# Two Binder Helices Against Adenosine 5'-Phosphosulfate Reductase

An exposed tryptophan on a surface helix dominates this site: a broad, greasy ring with a lysine one helical turn further on. It belongs to adenosine 5'-phosphosulfate reductase from an Actinomycetes bacterium, an enzyme of sulfur metabolism. The binder is a minibinder of 83 residues that meets the target with two helices. Every structure and every change in binding described here is calculated by a model; none has been observed in an experiment.

Target sequence: MQELPLSAGNVATITKQFESWSPQDIIAWTHGTFGADLVVTSSFGDPVLAHMTWSTVKGSTVTLIDTQYLFAQTLWYAKGLAEQTAGKLEVIAPAETVLPDDLWQRDTDACCAIRKVAPLEHALANKSAWITGLRRDDSSSRANTPLVSHDMLRDVIKVNPLANFTQSDYVKYLEVHGLNEHPLTSQGYASIGCWPCTRPAAVDGDTRSGRWAGTEKTECGLHTKATV

Starting binder sequence: GRERLRRLRRARRPLTVAAMALYAAVKAFVRLMLAEGSSDEEEERILEDLVRAQEAVVNAAAEVMQAEREEEEAIRREDGGPQ

Predicted starting complex, target first:
Amino acid sequence: MQELPLSAGNVATITKQFESWSPQDIIAWTHGTFGADLVVTSSFGDPVLAHMTWSTVKGSTVTLIDTQYLFAQTLWYAKGLAEQTAGKLEVIAPAETVLPDDLWQRDTDACCAIRKVAPLEHALANKSAWITGLRRDDSSSRANTPLVSHDMLRDVIKVNPLANFTQSDYVKYLEVHGLNEHPLTSQGYASIGCWPCTRPAAVDGDTRSGRWAGTEKTECGLHTKATV
Amino acid sequence: GRERLRRLRRARRPLTVAAMALYAAVKAFVRLMLAEGSSDEEEERILEDLVRAQEAVVNAAAEVMQAEREEEEAIRREDGGPQ
């Protein structure tokens, strides 16, 4: 595999190659290309990215951002999956000066900036690549998620190996590998984030309809597209 | 006026207390997650503490929201004139 510099032209070439690759091959390629210069983040709302990363690249690390407002079930789920898969779990958090408050209900964007975006930017400092679990099937706001993009704000190659992973693929993956869903999924939570901004999804709604219910917010700012 | 502000302040105090408890519970849990050799009993106790702390914050935040809604309604009644 040719090692490519970070640029818009190289991203287009890599994206075309990835269209025929499995998510596992994309994950393996990215780890082989960037080595320690890479961060993999998962919300652990489902097990797929973390399980696949740990299974594909032995000894690899998956990072969870502990906003301090994650459901207890999410924290337990992440620990259990790491133990089950013998995976390395890294937990990062806001600075120690950032204490719990009620900012989520007063200024949700500021809350996400302090508790999610800032820790992510610290983790990505001096890194060249970032793997996320984004899927086009997640929501209408994610329908055009690319397999690879150049995140210009952070100057990293962003890789979404599950971008074209369908709900059918998800169900099959869990069955094949004997994986349990997040504990809250059976209680109607189709998309799981911070407890102040997460509600069960509407019966016939978008899987992310329970996120930031009662606001116009649909994304937390982690995945803001920075390229043209 | 003064009574509405006093009520909002009263509603916020339990939220502050619950949030500090949640902070402590989350720190304890993350520390335990990353440690080797934790017992199942210790992990279960810390999970229960987390859930209890989260429920307390949710309930306290709902009380703050209710107090704020009552303030908004009182302002609307004053703007709409006497009964």
């Amino acid at each position: 595999m040719q090692e490519l510099p970070l640029s818009a032209g190289n991203v287009a070439t890599i994206t075309k190659q990835f269209e025929s690759w499995s998510p596992q091959d994309i994950i393996a390629w990215t780890h082989g290309t960037f080595g320690a210069d890479l961060v993999v983040t998962s919300s652990f709302g489902d097990p797929v990215l973390a399980h696949m990363t740990w299974s594909t690249v032995k000894g690899s690390t998956v990072t969870l951002i502990d906003t301090q407002y994650l459901f207890a079930q999410t924290l337990w789920y992440a620990k259990g999956l790491a133990e089950q898969t013998a995976g390395k779990l890294e937990v990062i958090a806001p600075a120690e000066t950032v204490l719990p408050d009620d900012l989520w209900q007063r200024d949700t964007d500021a809350c996400c900036a302090i508790r999610k975006v800032a820790p992510l930017e610290h983790a990505l400092a001096n890194k060249s690549a970032w793997i996320t679990g984004l899927r086009r099937d997640d929501s209408s706001s994610r329908a055009n998620t690319p397999l690879v993009s150049h995140d210009m704000l952070r100057d990293v190659i962003k890789v979404n190996p599950l971008a074209n992973f369908t709900q059918s693929d998800y169900v099959k993956y869990l069955e094949v590998h004997g994986l349990n869903e997040h504990p809250l999924t059976s209680q109607g939570y189709a998309s799981i984030g911070c407890w102040p901004c997460t509600r069960p999804a509407a019966v016939d709604g978008d899987t992310r309809s329970g996120r930031w219910a009662g606001t116009e917010k649909t994304e937390c700012g982690l995945h803001t597209k920075a390229t043209v | 006026g003064r009574e509405r502000l006093r009520r909002l302040r009263r509603a916020r105090r339990p939220l502050t207390v619950a949030a500090m408890a949640l902070y402590a519970a989350v720190k304890a849990f993350v520390r335990l997650m990353l440690a080797e050799g934790s017992s199942d009993e210790e992990e279960e106790r810390i999970l229960e503490d987390l859930v209890r702390a989260q429920e307390a914050v949710v309930n306290a935040a709902a009380e703050v929201m209710q107090a704020e809604r009552e303030e908004e309604e009182a302002i609307r009644r004053e703007d709409g004139g006497p009964q």

The tryptophan is target Trp76. Its helix also presents Ala72, Leu75 and Lys79, with the strand residue Val91 nearby. Around it lie target loops carrying Tyr69, Phe71, Pro100, Asp102 and a second tryptophan, Trp195. In the starting design, binder helix 1 lays Phe29 against Trp76 and Leu75, while helix 2 brings Leu47 to Trp76 and pairs Glu43 with Lys79.

Each step tests a change on the current lead, which is replaced only when the prediction improves. Pause once the mutations are named and guess the result.

## Step 1: Glu43Ser with Gln54His

Both mutations are on binder helix 2. Glu43 forms a salt bridge with target Lys79. Gln54 hydrogen-bonds through its side chain to the backbone of target Leu70 and touches Phe71 and Trp195. Serine is small and uncharged; histidine replaces a flexible amide with a ring.

Together they are predicted to destabilize the complex strongly, so the starting design remains the current lead. The model finds no reliable placement for either new side chain. Serine cannot keep the charge pair with Lys79, which probably costs something, but the pair of mutations cannot be separated.

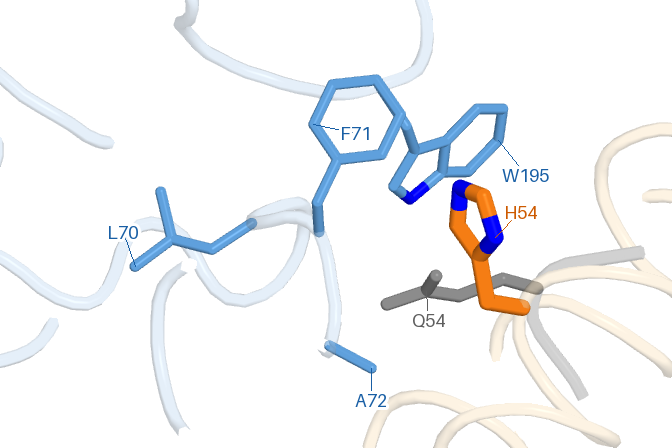
Close-up of Gln54His with target residues Leu70, Phe71, Ala72 and Trp195 in blue, the old side chain in gray and the new one in orange. The close-ups each come from a single predicted structure, whose polar contacts are dashed; the text goes by what most predictions agree on, which may be fewer bonds.

## Step 2: Ala19Val

Ala19, on helix 1, lies against target Pro100. Valine is still nonpolar but bulkier.

The calculation disfavors the mutation, and the lead is unchanged. No dependable pose is available for Val19, so the contacts do not explain the loss.

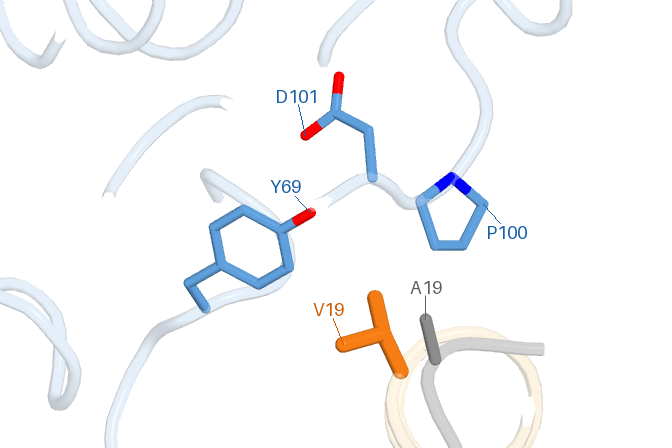
Close-up of Ala19Val with target residues Tyr69, Pro100 and Asp101.

## Step 3: Leu22Val

Leu22, on helix 1, rests against the ring of target Tyr69. Valine keeps the greasy character but is smaller.

Predicted affinity falls, and the lead stays as it is. The new side chain is not placed with confidence. A plausible inference is that valine fills less of the space beside Tyr69.

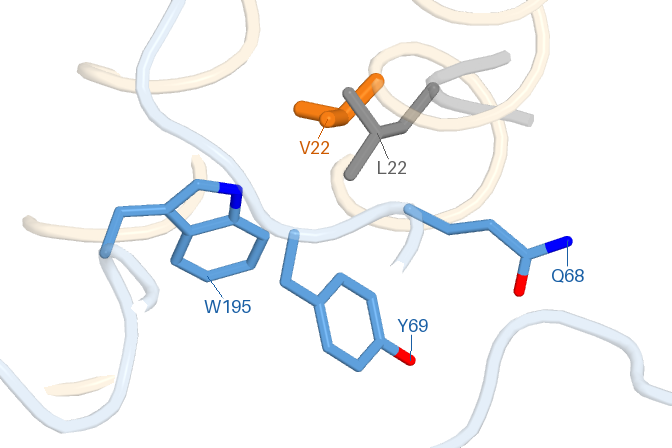
Close-up of Leu22Val with target residues Gln68, Tyr69 and Trp195.

## Step 4: Met33Asp

Met33, on helix 1, touches target Leu75 and Lys79. Aspartate offers a negative charge to the lysine but gives up a long nonpolar side chain.

This mutation is expected to reduce affinity, and the lead is kept. The model does not settle on a trustworthy position for Asp33, so whether it ever meets Lys79 is unknown. The likely problem is a charged group in a place where Met33 had greasy contact with Leu75.

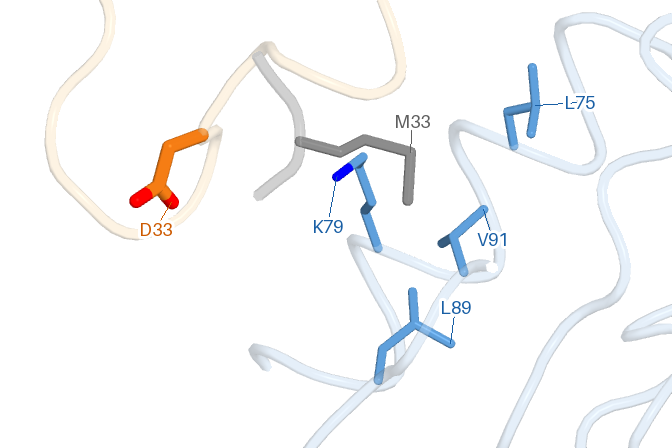
Close-up of Met33Asp with target residues Leu75, Lys79, Leu89 and Val91.

## Step 5: Ala19Gln

This step returns to position 19, where alanine touches target Pro100. Glutamine is longer and polar.

The result is a predicted gain, and the Gln19 design becomes the current lead. Gln19 keeps the contact with Pro100 and adds a side-chain hydrogen bond to the backbone of target Asp101. Elsewhere, binder Leu32 now reaches Lys79. The added hydrogen bond probably helps, something neither alanine nor valine can offer from its side chain.

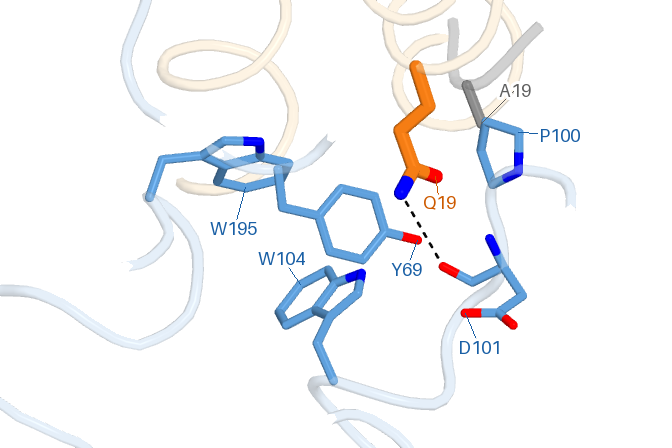
Close-up of Ala19Gln with target residues Tyr69, Pro100, Asp101, Trp104 and Trp195.

## Step 6: Glu43Lys

Glu43 pairs with target Lys79 but also sits near target Glu83, a like charge. Lysine reverses the binder's charge.

The calculation disfavors the reversal, and the Gln19 design remains the lead. Lys43 makes no lasting contact with the target, and the whole binder shifts. Phe29 leaves Leu75, Val30 leaves Val91 and Leu32 leaves Lys79, while Gln19 gains a hydrogen bond to Trp104 and Val26 touches Ala72. Replacing attraction to Lys79 with repulsion is the likely cause.

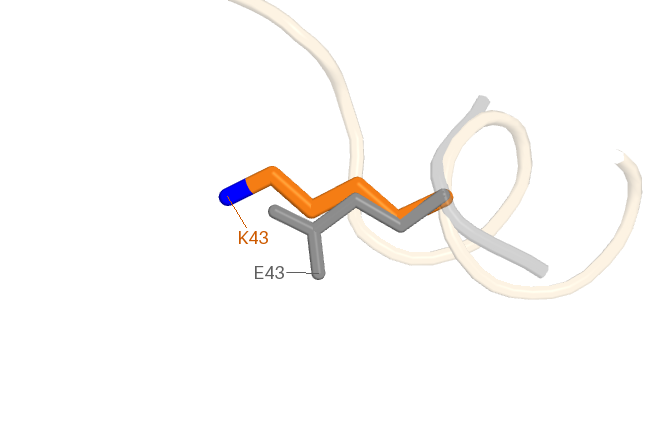
Close-up of Glu43Lys with the old binder laid onto the new pose; no target residue is close enough to be drawn.

## Step 7: Gln54Asn

In the current lead, Gln54 touches target Phe71 and its side chain hydrogen-bonds to the backbone of Ala72. Asparagine carries the same amide on a shorter chain.

The mutation brings a large predicted loss, and the lead holds. Asn54 contacts Ala72, Gln73 and Trp76 and forms a hydrogen bond to Gln73, while Met33 gains contact with Val91. Missing are the touch on Phe71 and the hydrogen bond to the backbone of Ala72. The shorter side chain probably cannot maintain both.

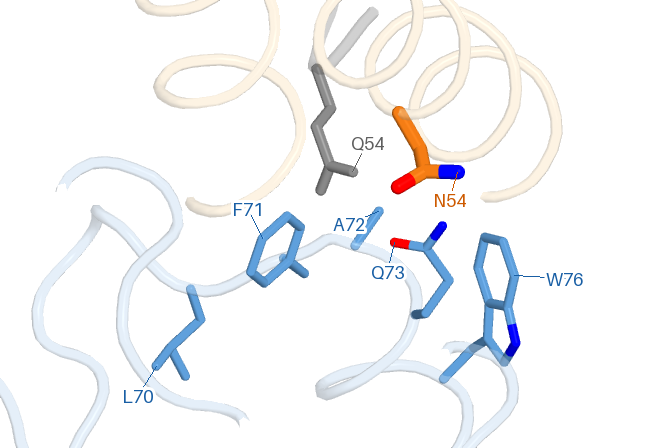
Close-up of Gln54Asn with target residues Leu70, Phe71, Ala72, Gln73 and Trp76.

## Step 8: Leu47Tyr

Leu47, on helix 2, lies against target Trp76. Tyrosine is larger, aromatic and partly polar.

Predicted affinity rises by a wide margin, and the design with Tyr47 is the new lead. Tyr47 covers Ala72 as well as Trp76. On helix 1, Arg12 gains a hydrogen bond to Gln105 and Gln19 one to Trp104. A broad aromatic ring suits the tryptophan surface, which likely accounts for part of the gain.

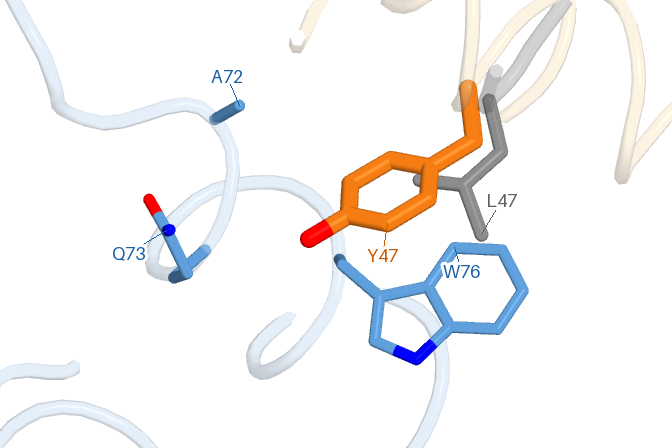
Close-up of Leu47Tyr with target residues Ala72, Gln73 and Trp76.

## Step 9: Phe29Leu

Phe29, on helix 1, touches target Leu75, Trp76 and Lys79. Leucine is also nonpolar, but smaller and without a ring.

The complex is predicted to be strongly destabilized, so the lead is retained. Leu29 still meets Leu75 and Trp76 but loses Lys79. Met33 gains contact with Leu89, and the hydrogen bond from Gln19 to Trp104 disappears. The loss of aromatic surface is a reasonable explanation.

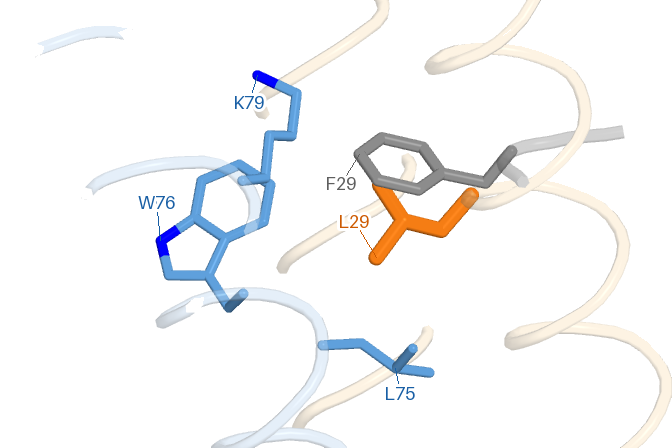
Close-up of Phe29Leu with target residues Leu75, Trp76 and Lys79.

## Step 10: Val26His

Val26, on helix 1, only grazes target Asp66, Gln68 and Leu75. Histidine is larger and can hydrogen-bond.

The calculation favors it, and the His26 design takes over as the current lead. His26 hydrogen-bonds to Asp66 and makes fuller contact with all three residues. This comes despite two losses: the hydrogen bond from Gln19 to Trp104 and the contact between Val58 and Trp195. A polar side chain beside an acidic residue is probably the better match.

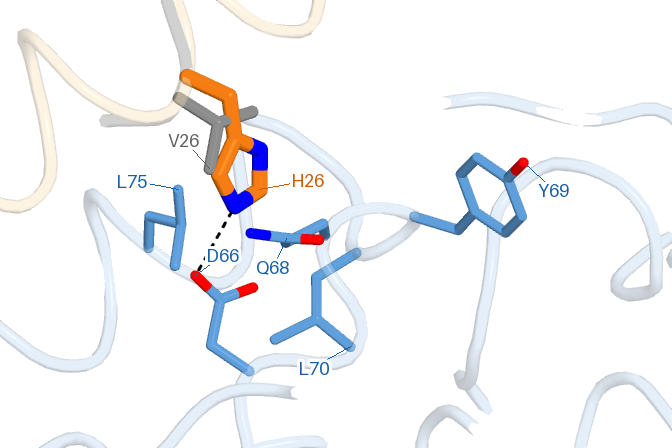
Close-up of Val26His with target residues Asp66, Gln68, Tyr69, Leu70 and Leu75.

## Step 11: Leu50Asn

Leu50, on helix 2, rests against target Ala72. Asparagine is similar in size but polar.

This is a severe loss by prediction, and the lead does not change. Asn50 makes only a fleeting contact with Ala72. Leu32 also leaves Lys79, and Gln54 loses its hydrogen bond to Gln73, although Glu43 now touches Trp76. Placing a polar amide against a nonpolar methyl group is the likely fault.

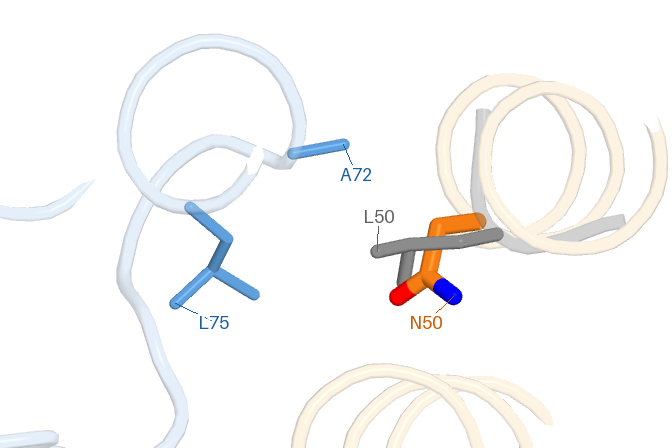
Close-up of Leu50Asn with target residues Ala72 and Leu75.

## Step 12: His26Ile

His26 hydrogen-bonds to target Asp66 and touches Gln68 and Leu75. Isoleucine makes the position nonpolar again.

Affinity is expected to drop, and His26 stays in the lead. Ile26 keeps only Gln68. Three contacts elsewhere also vanish: Arg12 with Gln105, Leu34 with Val91, and Gln54 with Gln73. Val58 regains Trp195. As with the earlier valine, a greasy side chain cannot provide the hydrogen bond to Asp66.

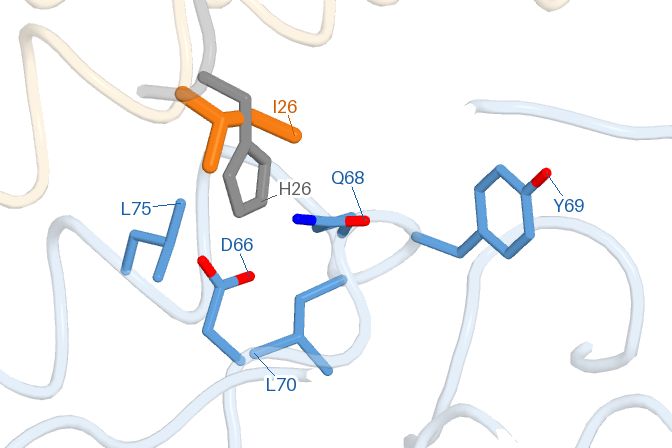
Close-up of His26Ile with target residues Asp66, Gln68, Tyr69, Leu70 and Leu75.

## Step 13: Val57Ala with Glu71Leu

Both mutations are on helix 2. Val57 lies against target Trp195; Glu71 has no lasting contact with the target. The first trims a side chain, and the second replaces a charge with a nonpolar group.

The pair is predicted to stabilize the complex, and the design carrying both becomes the lead. Ala57 still touches Trp195, and Leu71 remains without a steady partner. Gln19 recovers its hydrogen bond to Trp104, and Val58 its contact with Trp195. The smaller residue 57 may let the helix settle better there, but neither mutation can be credited alone.

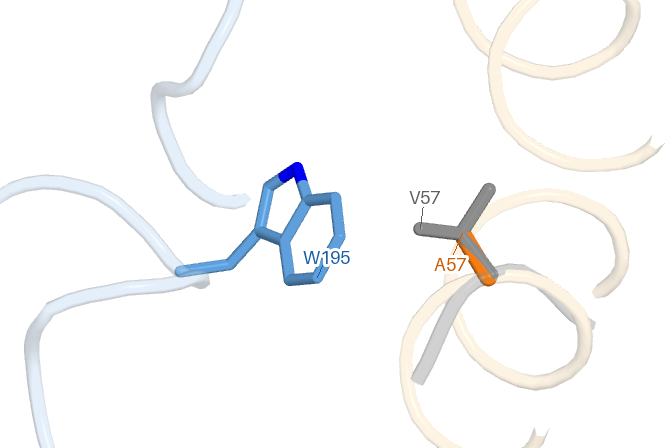
Close-up of Val57Ala with target residue Trp195.

## Step 14: Gln54Arg

Gln54 touches target Phe71 and hydrogen-bonds to the backbone of Ala72 and to Gln73. Arginine is longer and positively charged.

The calculation disfavors it heavily, leaving the lead in place. Arg54 touches Phe71 and Trp195 but makes neither hydrogen bond. Gln19 loses its bonds to Tyr69 and Trp104, and Arg12 loses Gln105 and comes near the like charge of Arg106. A new salt bridge from binder Glu68 to Arg106 does not make up the difference. Asn54 also lacked the bond to the backbone of Ala72, so that contact probably matters.

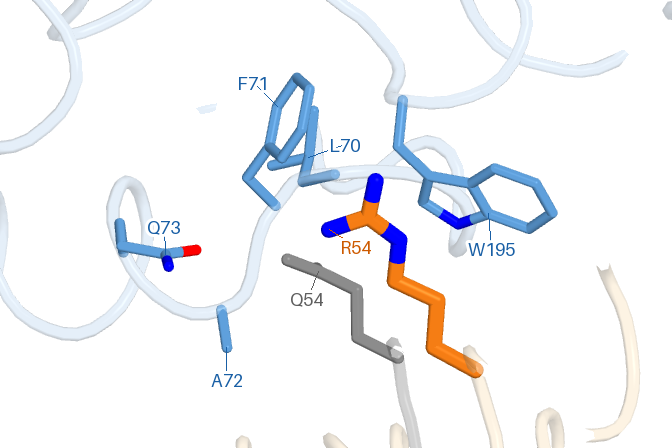
Close-up of Gln54Arg with target residues Leu70, Phe71, Ala72, Gln73 and Trp195.

## Step 15: Tyr23Lys with Glu43Pro

Tyr23, on helix 1, touches target Gln68, Leu99 and Pro100. Glu43, on helix 2, pairs with Lys79 while sitting near Glu83. One mutation swaps a ring for a charged chain; the other removes a charge.

Together they give a predicted loss, and the lead stands. Lys23 keeps Gln68 and Pro100 and hydrogen-bonds to the backbone of Val98, but leaves Leu99. Pro43 only skims Trp76 and Lys79. His26 turns from Asp66 toward Leu70, and the hydrogen bonds from Arg12 to Gln105 and from Gln19 to Trp104 are lost, while Gln54 gains Trp195. Losing the salt bridge to Lys79 probably hurts, though the share due to each mutation is unknown.

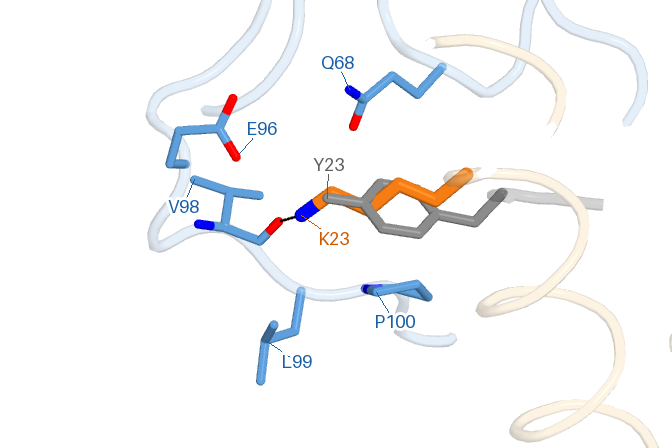
Close-up of Tyr23Lys with target residues Gln68, Glu96, Val98, Leu99 and Pro100.

## Step 16: Tyr47Val

Tyr47 covers target Ala72 and Trp76. Valine is nonpolar but much smaller and has no ring.

The change is expected to reduce affinity, and Tyr47 is kept. Val47 still touches Trp76 but not Ala72. Val51 moves onto Trp76 and Gln54 onto Ala72, while Leu32 loses Lys79. Less side-chain surface over the tryptophan is the probable reason.

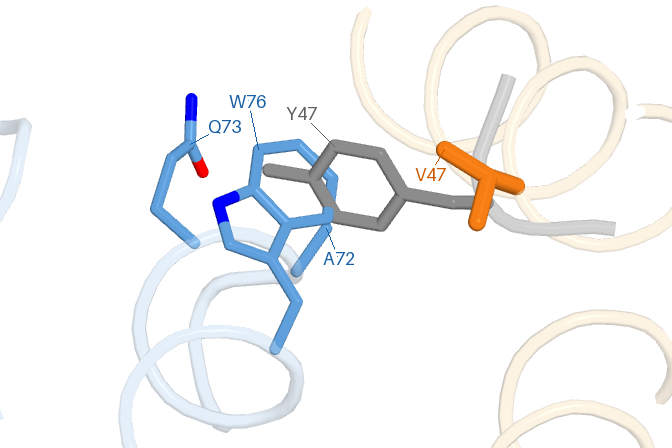
Close-up of Tyr47Val with target residues Ala72, Gln73 and Trp76.

## Step 17: Arg12Gln

Arg12, on helix 1, forms a salt bridge with target Asp102 and a hydrogen bond to Gln105. Glutamine is polar but uncharged.

Predicted affinity is essentially unchanged, so the lead is not replaced. Gln12 merely brushes Gln105, and the salt bridge is gone. The contacts alone would suggest a loss; perhaps this charge pair contributes little overall.

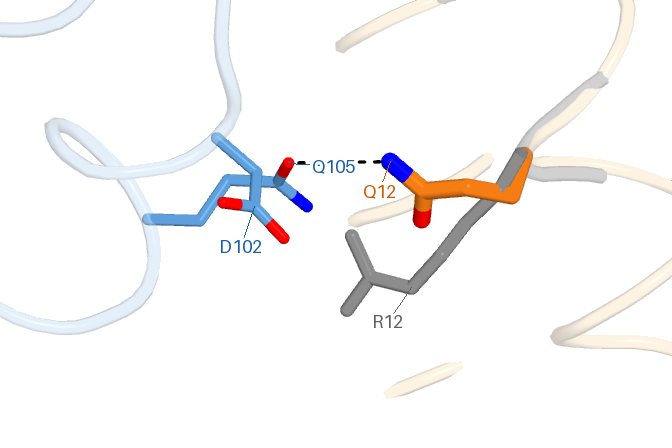
Close-up of Arg12Gln with target residues Asp102 and Gln105.

## Step 18: Lys27Asn

Lys27, on helix 1, forms a salt bridge with target Glu96. Asparagine is shorter and neutral.

The calculation sees no real difference, and the lead is again retained. Asn27 gives up Glu96 but hydrogen-bonds to Gln68. One polar contact may simply stand in for the other.

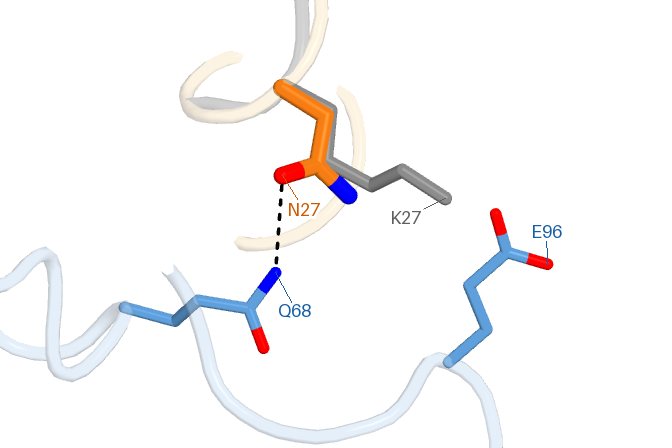
Close-up of Lys27Asn with target residues Gln68 and Glu96.

## The final design

The best design overall is the lead set in step 13. It carries Ala19Gln, Val26His, Leu47Tyr, Val57Ala and Glu71Leu, and its predicted affinity is far above that of the starting design.

Final binder sequence: GRERLRRLRRARRPLTVAQMALYAAHKAFVRLMLAEGSSDEEEERIYEDLVRAQEAAVNAAAEVMQAERELEEAIRREDGGPQ

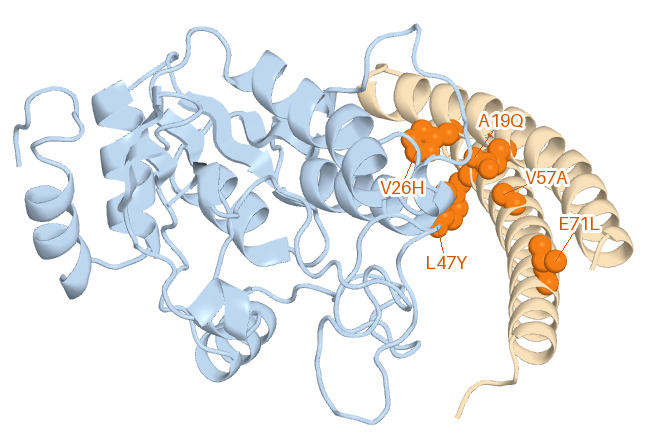
The whole final complex, with the target in pale blue, the binder in pale orange and the side chains that differ from the start as orange spheres.

## What this target wants from a binder

The predictions favor a greasy, partly aromatic core over the target helix that carries Trp76. Position 47 favors tyrosine over leucine or valine, and position 29 favors phenylalanine over leucine. Position 50, against Ala72, calls for a nonpolar side chain; asparagine there is costly. Leucine at 22 and methionine at 33 are also preferred to the single alternative tried at each, valine and aspartate.

Around that core, polar groups need to match particular partners. Glutamine at 19 can reach the backbone of Asp101, and histidine at 26 can reach Asp66; nonpolar side chains do worse at both. Glutamine at 54 looks especially demanding. Asparagine and arginine both fail there, and both lose the hydrogen bond to the backbone of Ala72. Histidine also fared badly, but alongside a change at 43.

Near Lys79, position 43 favors a negative charge. Lysine is disfavored on its own, while serine and proline were tested only with other mutations. For the same reason, the value of Tyr23 and the separate effects of alanine at 57 and leucine at 71 remain open.

Not every visible contact carries weight. Positions 12 and 27 tolerate the loss of a salt bridge with little predicted change, which may leave them free for other design needs. What the predictions advise against is shrinking the aromatic residues over Trp76, placing polar groups against its nonpolar neighbors, or setting a positive charge beside Lys79.